Client: The target is the ferric uptake regulation protein from Chlorobium.

Target sequence: MLLTLSLLMQSTGANNNLEQAEKLFRQLMKEQGFRCTNERIAVLHELYNAESHLDADELYVLLKQKHVAISRATVYHTLHLLFKFRLISKIDLGHKHAHYEKAYGVTNHLHMVCSICGRVTEVDDNRIAPQLQEICRHNGLNLEHFSLQLVGTCIKHDSPIPTNN

Starting antibody Fv, numbered sequentially along each chain: VH: EVQLQESGAELMKPGASVKISCKATGYNVAGYITEWIKQRPGHSLEWIGEILKELEFIYYNEKVKGKVTFTADASSNTAYMQLSSLTSEDSAVYYCARFDGLLDYWGQGTTLTVSS VL: DIELTQSPATLSVTPGDSVSLSCRASQSVSNLLHWYQQKSHESPRLLIKYATTLESGIPSRFSGSGSGTDFTLSINSVETEDFGVYFCQQSYGLVLTFGGGTKLDIK

Predicted complex (target, then binder):
């Protein structure tokens, strides 16, 4: 299992991020005096292999469907640790439970939120980055990374056309 | 805008208990980590612990274990810290703060005075 | 726990002077060190995040440098509103810790 996953992960840069995130997670857990069990590593893997962000209950259900012997409390505790260690990011949806996504090796991305349905779309389009870098330089900052949240309505949502108010 | 409003100053007797509130506006308190910090006159700021209601996570500094209890109420959007068995060592200003990678918003502080 | 040692404890300056405040961590905290200003009878106010990043709305005369164990807060041309206590705080560990503070007084 571990050897097979390692061979598959060496084939892409995203797989390298998971391997490095796991190594860092194990290191940080040891430094803080926590046991880094296989069940907790499975939480990390599920988030890093997800195609989109997950809330805590969705993650728990997915792990149970994969027959991971993990309690809900352990999933929640592990999410908190991963967030405190900056290995995952939290997405605030306003009126829904928070969602979580991988953070290690992820830089310069956009979060698009629909104000009607609450759908969040992650976009790794970095076309705005040069403009942001130039703005930062003019203001005395060397830009290291950014995360933008864009709020609007889905084009195909069939919402009424907005009025002037 | 994000704001944290703490309950007012408290004058308490030794042995009593007190519950300090931290009402959040501009965000849902249940979805964010609330940190509690103590500041005694002439001493550094001391981290008491944290609560994240949505993940049912509570963590206390070992130095205050058994002294404090954290709760949060999503309907009132308020976090609480209860201090028990008060002594003069508990006289301090108590802050709540929001953690989002760092302490980005702070309450105004609650002054607790424990006198004989 | 990660201990943060600030020096000096008190710094007396004339407005217009430039100053540097030191914070040393007992172990590496990477760039997870933050600077706060606390004025008399007020809550702390975030100045510098992640060692070097100026918080929005903070005057550009403030800057931060360092990583790992040695960190500096610099104030170029101190103004009268800058008096107060400055704290460093680390978020590397689960237990958050603060430095003892540097009091900036008018000479």
């Amino acid at each position: 299992m571990l050897l097979t996953l390692s061979l598959l992960m060496q084939s892409t840069g995203a797989n390298n991020n998971l391997e490095q995130a796991e190594k860092l997670f194990r290191q940080l857990m040891k430094e803080q005096g926590f046991r880094c069990t296989n069940e907790r590593i499975a939480v990390l893997h599920e988030l890093y292999n997800a195609e989109s962000h997950l809330d805590a209950d969705e993650l728990y259900v997915l792990l149970k469907q994969k027959h991971v012997a993990i309690s809900r409390a352990t999933v929640y505790h592990t999410l908190h640790l991963l967030f405190k260690f900056r290995l995952i990011s939290k997405i605030d949806l306003g009126h829904k439970h928070a969602h979580y996504e991988k953070a290690y090796g992820v830089t310069n991305h956009l979060h698009m939120v629909c104000s009607i349905c609450g759908r969040v779309t992650e976009v790794d389009d970095n076309r705005i980055a040069p403009q942001l870098q130039e703005i930062c330089r003019h203001n005395g900052l060397n830009l290291e990374h950014f995360s933008l949240q864009l709020v609007g309505t889905c084009i195909k949502h069939d919402s009424p056309i907005p009025t002037n108010n | 805008e994000v704001q944290l409003q703490e309950s007012g100053a408290e004058l308490m007797k030794p042995g009593a208990s007190v519950k300090i509130s931290c009402k959040a506006t501009g965000y849902n308190v249940a979805g964010y980590i609330t940190e509690w910090i103590k500041q005694r006159p002439g001493h550094s700021l001391e981290w008491i612990g944290e609560i994240l209601k949505e993940l049912e996570f509570i963590y206390y500094n070992e130095k205050v274990k058994g002294k404090v209890t954290f709760t949060a109420d999503a309907s009132s959007n308020t976090a609480y810290m209860q201090l028990s068995s008060l002594t003069s060592e508990d006289s301090a200003v108590y802050y709540c703060a929001r953690f989002d990678g760092l302490l980005d918003y702070w309450g105004q502080g609650t002054t607790l005075t424990v006198s004989s | 726990d990660i201990e943060l040692t600030q020096s000096p404890a008190t710094l007396s300056v004339t407005p217009g002077d430039s100053v540097s405040l030191s914070c040393r961590a007992s172990q590496s905290v990477s760039n997870l060190l933050h600077w706060y200003q606390q004025k008399s009878h007020e809550s702390p106010r975030l100045l510098i995040k992640y060692a070097t990043t100026l918080e929005s709305g903070i005057p550009s005369r403030f800057s931060g440098s360092g990583s790992g164990t040695d960190f500096t807060l610099s104030i170029n041309s101190v103004e009268t509103e800058d008096f107060g206590v400055y704290f460093c705080q680390q978020s590397y560990g689960l237990v958050l810790t603060f430095g003892g503070g540097t009091k900036l007084d008018i000479k």

Consultant: None of these binders has been made or tested, so all structures and binding effects are predictions.

Client: The first step is H:D100->N, where H: and L: mark the antibody's heavy and light chains and unprefixed residues are the target's. This CDR-H3 aspartate only grazes F83. Is the variant worth pursuing for binding?

Consultant: No, it is predicted to bind far worse, with no reliable placement on the target. So faint a contact doesn't explain that. The negative charge may matter, or the aspartate may support the loop's shape.

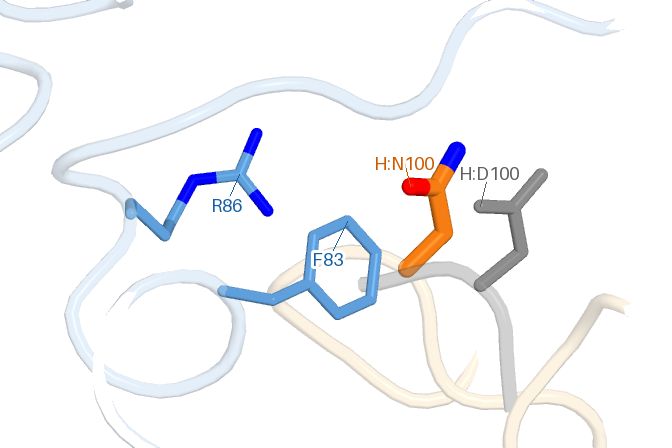
H:D100->N near F83 and R86, with the old side chain gray, the new one orange and target residues blue. Only one of the repeated predictions is pictured each time, with dashes for its possible hydrogen bonds; the discussion ignores those that don't recur across predictions.

Client: H:L52, in CDR-H2, rests against H80. Does H:L52->Q leave binding unchanged?

Consultant: No, predicted binding goes up sharply, and this becomes the parent sequence. Glutamine still rests against H80, and L:Y92 gains packing with E31. A polar amide may suit the histidine's surroundings better than leucine, though the contacts hardly account for so large a gain.

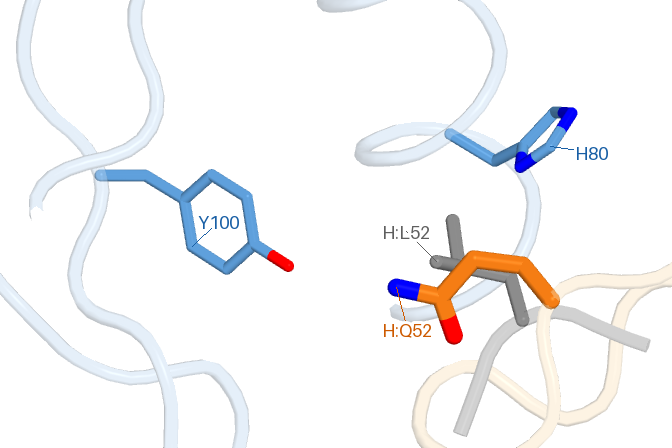
H:L52->Q with target residues H80 and Y100.

Client: H:E50, in CDR-H2, hydrogen-bonds to H80 and lies against K84, forming a salt bridge. Is binding better after H:E50->Y, or not?

Consultant: Not. It's predicted to be far worse, and no dependable binding arrangement emerges. Tyrosine cannot supply the charge that pairs with K84, and its ring may crowd the site.

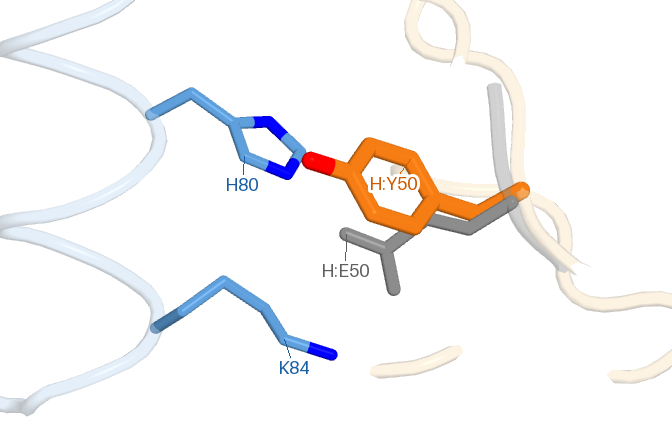
H:E50->Y laid onto the earlier design's pose, with H80 and K84.

Client: H:G31, in CDR-H1, just brushes K90. Is H:G31->I worth pursuing?

Consultant: Yes, it is predicted to bind better, so it joins H:L52->Q in the parent sequence. Isoleucine reaches D92, H97 and A98, probably filling space against this target loop that glycine leaves empty. Meanwhile, L:Y92 trades its E31 packing for a backbone hydrogen bond with R86.

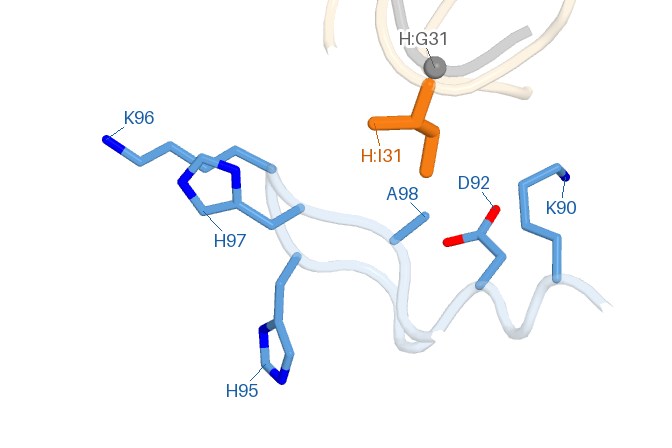
H:G31->I beside K90, D92, H97 and A98.

Client: So L:Y92, in CDR-L3, now has that bond and leans on L28. Does L:Y92->I leave binding unchanged?

Consultant: Yes, about unchanged in the prediction, and the parent sequence stays. Isoleucine loses those contacts and touches the target's L5 instead, which suggests that this position tolerates different hydrophobic contacts.

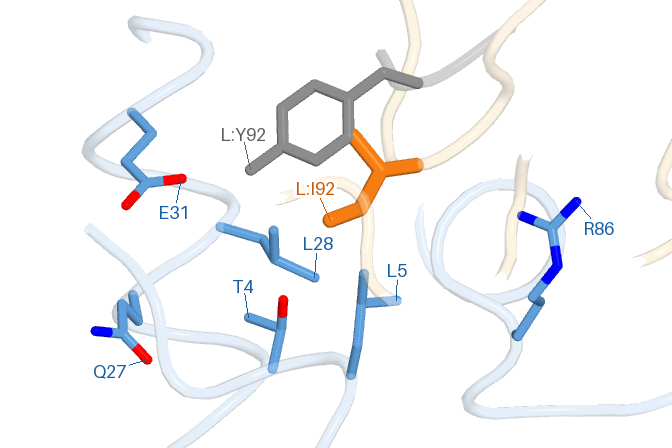
L:Y92->I with target residues including L5, L28, E31 and R86.

Client: Its neighbor L:S91 also makes a backbone hydrogen bond with R86. Is binding better after L:S91->G, or not?

Consultant: Not better; the computed result is about the same, so serine stays. Glycine has no lasting target contact, and L:Y92 loses its bond to R86 too. Those bonds apparently contribute little.

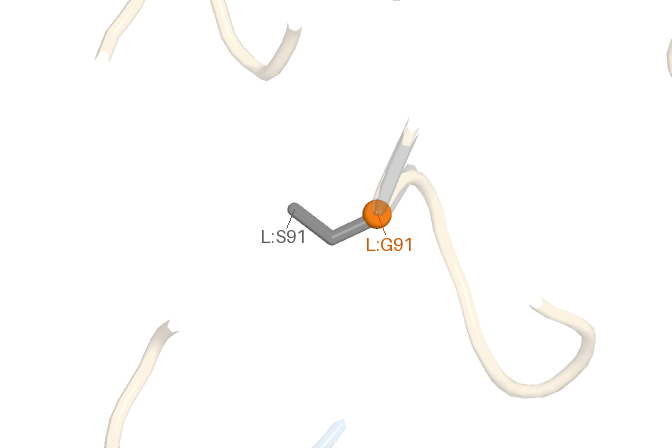
L:S91->G with the old binder laid onto the new pose and no target residue close enough to draw.

Client: H:I33, in CDR-H1, nestles against H80, F83 and K84 on a target helix. Is H:I33->L worth pursuing?

Consultant: No, it is expected to bind worse. Leucine keeps only H80. The H:E35 salt bridge to K84 disappears, as does packing by H:E50 and H:Q52, despite added contacts from H:I31 and L:L94. Moving the side chain's branch point probably disturbs the fit around this helix.

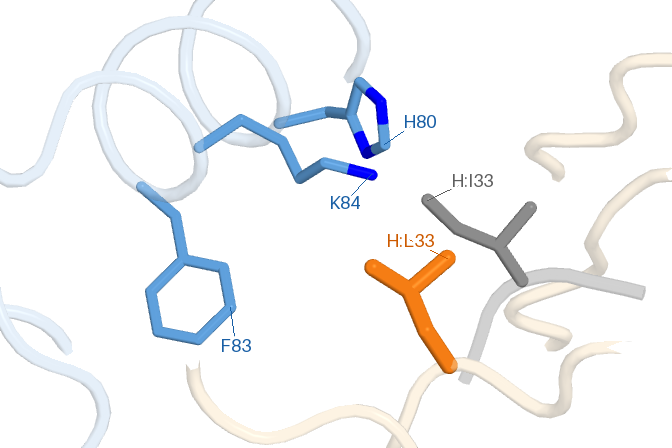
H:I33->L with H80, F83 and K84.

Client: H:F57, in CDR-H2, lies against H77, H80 and L81. Does H:F57->N leave binding unchanged?

Consultant: No, modelled binding goes down. Asparagine keeps H80 and hydrogen-bonds to the backbone of Y76, but loses H77 and L81. H:Q52 and H:Y59 gain hydrogen bonds, while packing around H80 and K84 thins. The new polar contacts seem a poor substitute for the ring's broad surface.

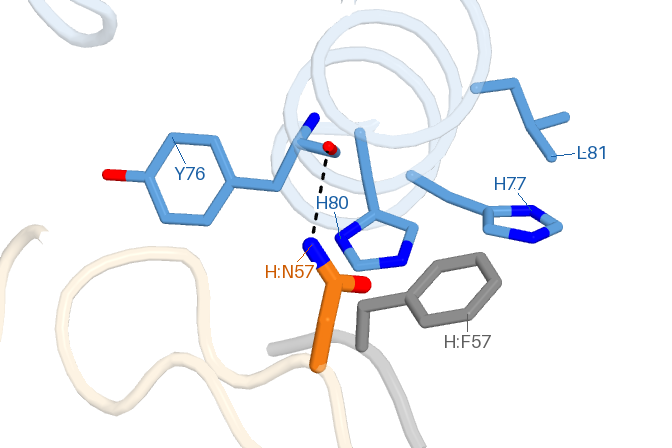
H:F57->N with Y76, H77, H80 and L81.

Client: L:L32, in CDR-L1, sits against R86. Is binding better after L:L32->I, or not?

Consultant: Not better; it's predicted to be much the same, so leucine stays. Isoleucine also meets R86, and L:L94 adds a backbone hydrogen bond with K84. Either shape seems able to cover the arginine.

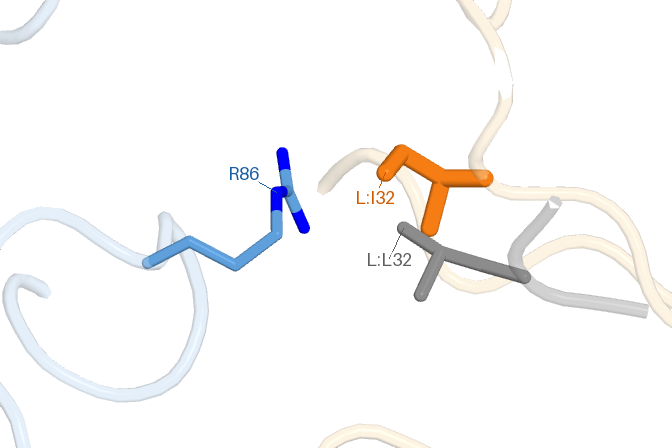
L:L32->I beside R86.

Client: In the current parent sequence, H:D100 lightly touches F83 and K90. Is H:D100->K worth pursuing?

Consultant: No, it is predicted to bind far worse, with no trustworthy placement. Both asparagine and lysine remove the negative charge, which may be needed near this basic patch of the target. A structural role within the antibody is also possible.

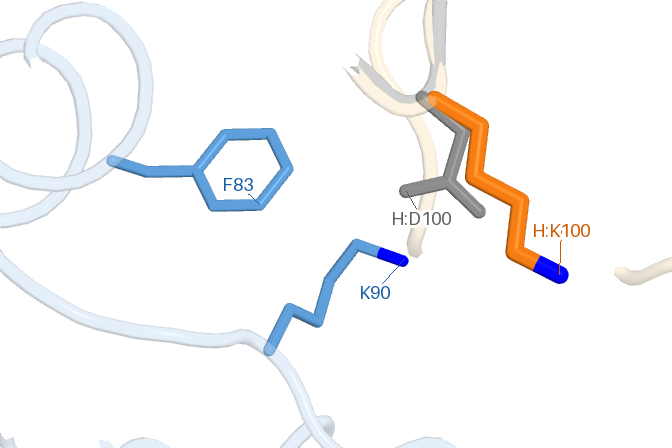
H:D100->K laid onto the earlier design's pose, with F83 and K90.

Client: Back to H:I33, against H80, F83 and K84. Does H:I33->V leave binding unchanged?

Consultant: Yes, essentially unchanged in the model, and isoleucine stays. Valine gives up K84 but holds H80 and F83. Like isoleucine and unlike leucine, it branches at the beta carbon, so shape seems to matter more than size here.

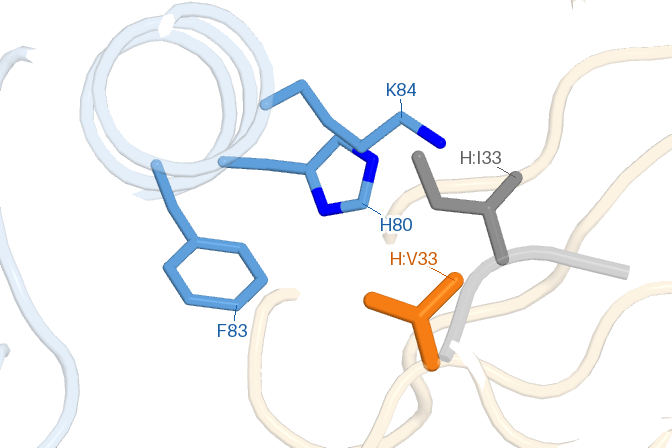
H:I33->V with H80, F83 and K84.

Client: L:Y92 still has its L28 contact and backbone bond with R86. Is binding better after L:Y92->F, or not?

Consultant: Not better; predicted binding barely moves, so tyrosine stays. Phenylalanine keeps L28. The backbone bonds to R86 from here and L:S91 vanish, while L:Y50 settles against that arginine. Taken with the isoleucine variant, this suggests that neither hydroxyl nor ring is essential.

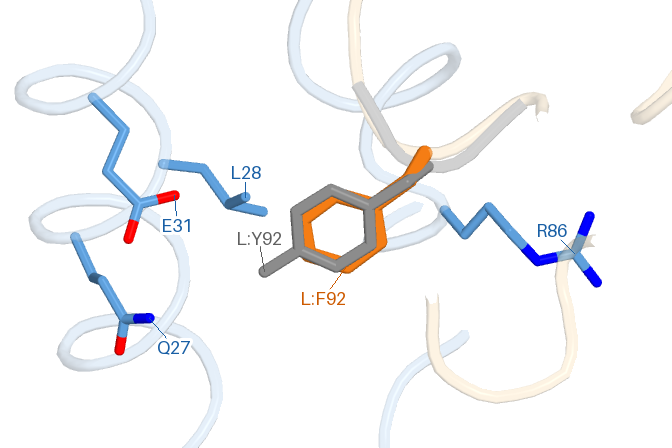
L:Y92->F with Q27, L28, E31 and R86.

Client: Returning to H:F57, which covers H77, H80 and L81, is H:F57->L worth pursuing?

Consultant: No, the prediction is weaker binding. Leucine retains both histidines but misses L81. Hydrogen bonds appear elsewhere, yet H:Y32, H:I33 and H:Q52 all lose some packing. Since asparagine also misses L81, the position probably needs the ring's reach and flat face as well as hydrophobicity.

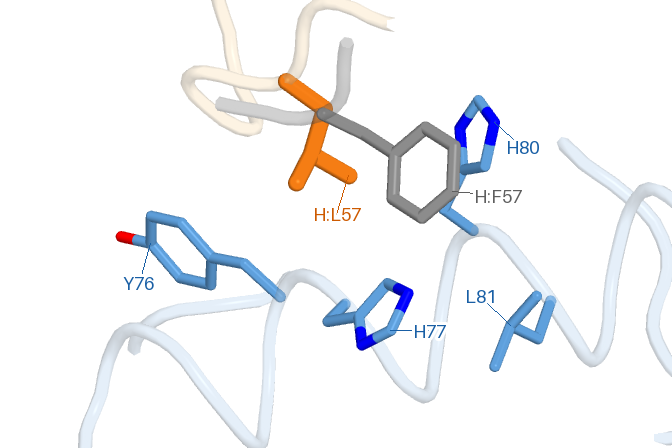
H:F57->L with Y76, H77, H80 and L81.

Client: H:Q52 rests against H80. Does H:Q52->N leave binding unchanged?

Consultant: Yes, about unchanged as computed, so glutamine stays. Asparagine keeps the contact and adds a hydrogen bond to H80, while H:E54 gains one to Y100. Either amide seems to suit this spot, and the extra bonds bring no clear benefit.

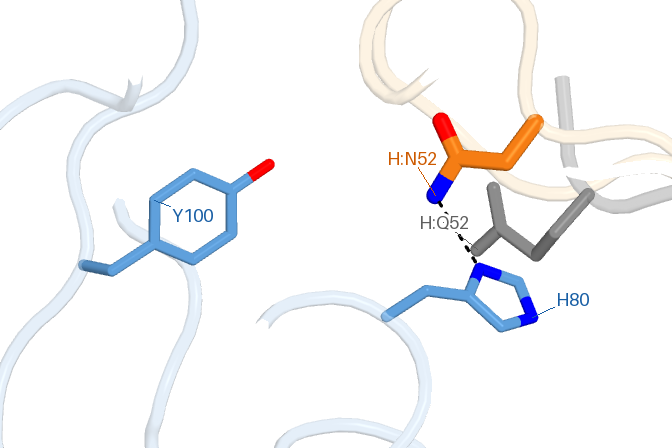
H:Q52->N with H80 and Y100.

Client: Which design is best overall?

Consultant: The one carrying H:L52->Q and H:G31->I. It is predicted to bind far better than the start, with a confidently modelled interface.

Final sequence: VH: EVQLQESGAELMKPGASVKISCKATGYNVAIYITEWIKQRPGHSLEWIGEIQKELEFIYYNEKVKGKVTFTADASSNTAYMQLSSLTSEDSAVYYCARFDGLLDYWGQGTTLTVSS VL: DIELTQSPATLSVTPGDSVSLSCRASQSVSNLLHWYQQKSHESPRLLIKYATTLESGIPSRFSGSGSGTDFTLSINSVETEDFGVYFCQQSYGLVLTFGGGTKLDIK

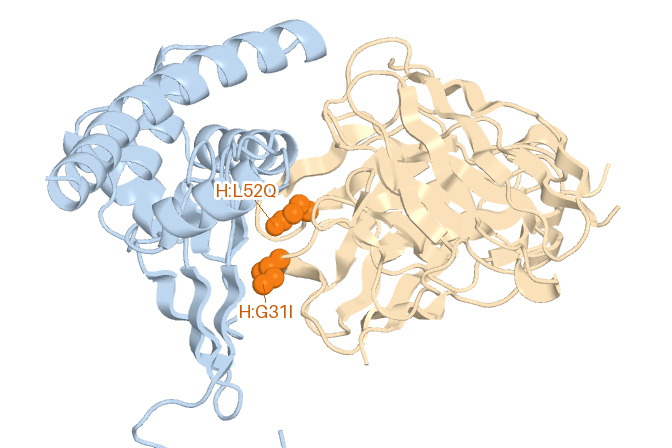
The whole final complex, with the target pale blue, the binder pale orange and side chains that differ from the start as orange spheres.

Client: What does this target want from a binder?

Consultant: The predictions favor a close heavy-chain fit around the helix bearing H80, F83 and K84. That means a beta-branched residue at H:33, an amide at H:52, phenylalanine at H:57, and glutamate at H:50 to pair with K84. They also favor isoleucine over glycine at H:31, against the loop from D92 to A98, and keeping aspartate at H:100 despite its faint contacts. H:E35, H:E54, H:L55, H:F99 and L:L94 make interface contacts too, but no step probes them directly.

The substitutions at L:32, L:91 and L:92 make little predicted difference. The changes to avoid are removing the acids at H:50 or H:100, placing leucine at H:33, and giving up the ring at H:57, even when new hydrogen bonds appear in exchange.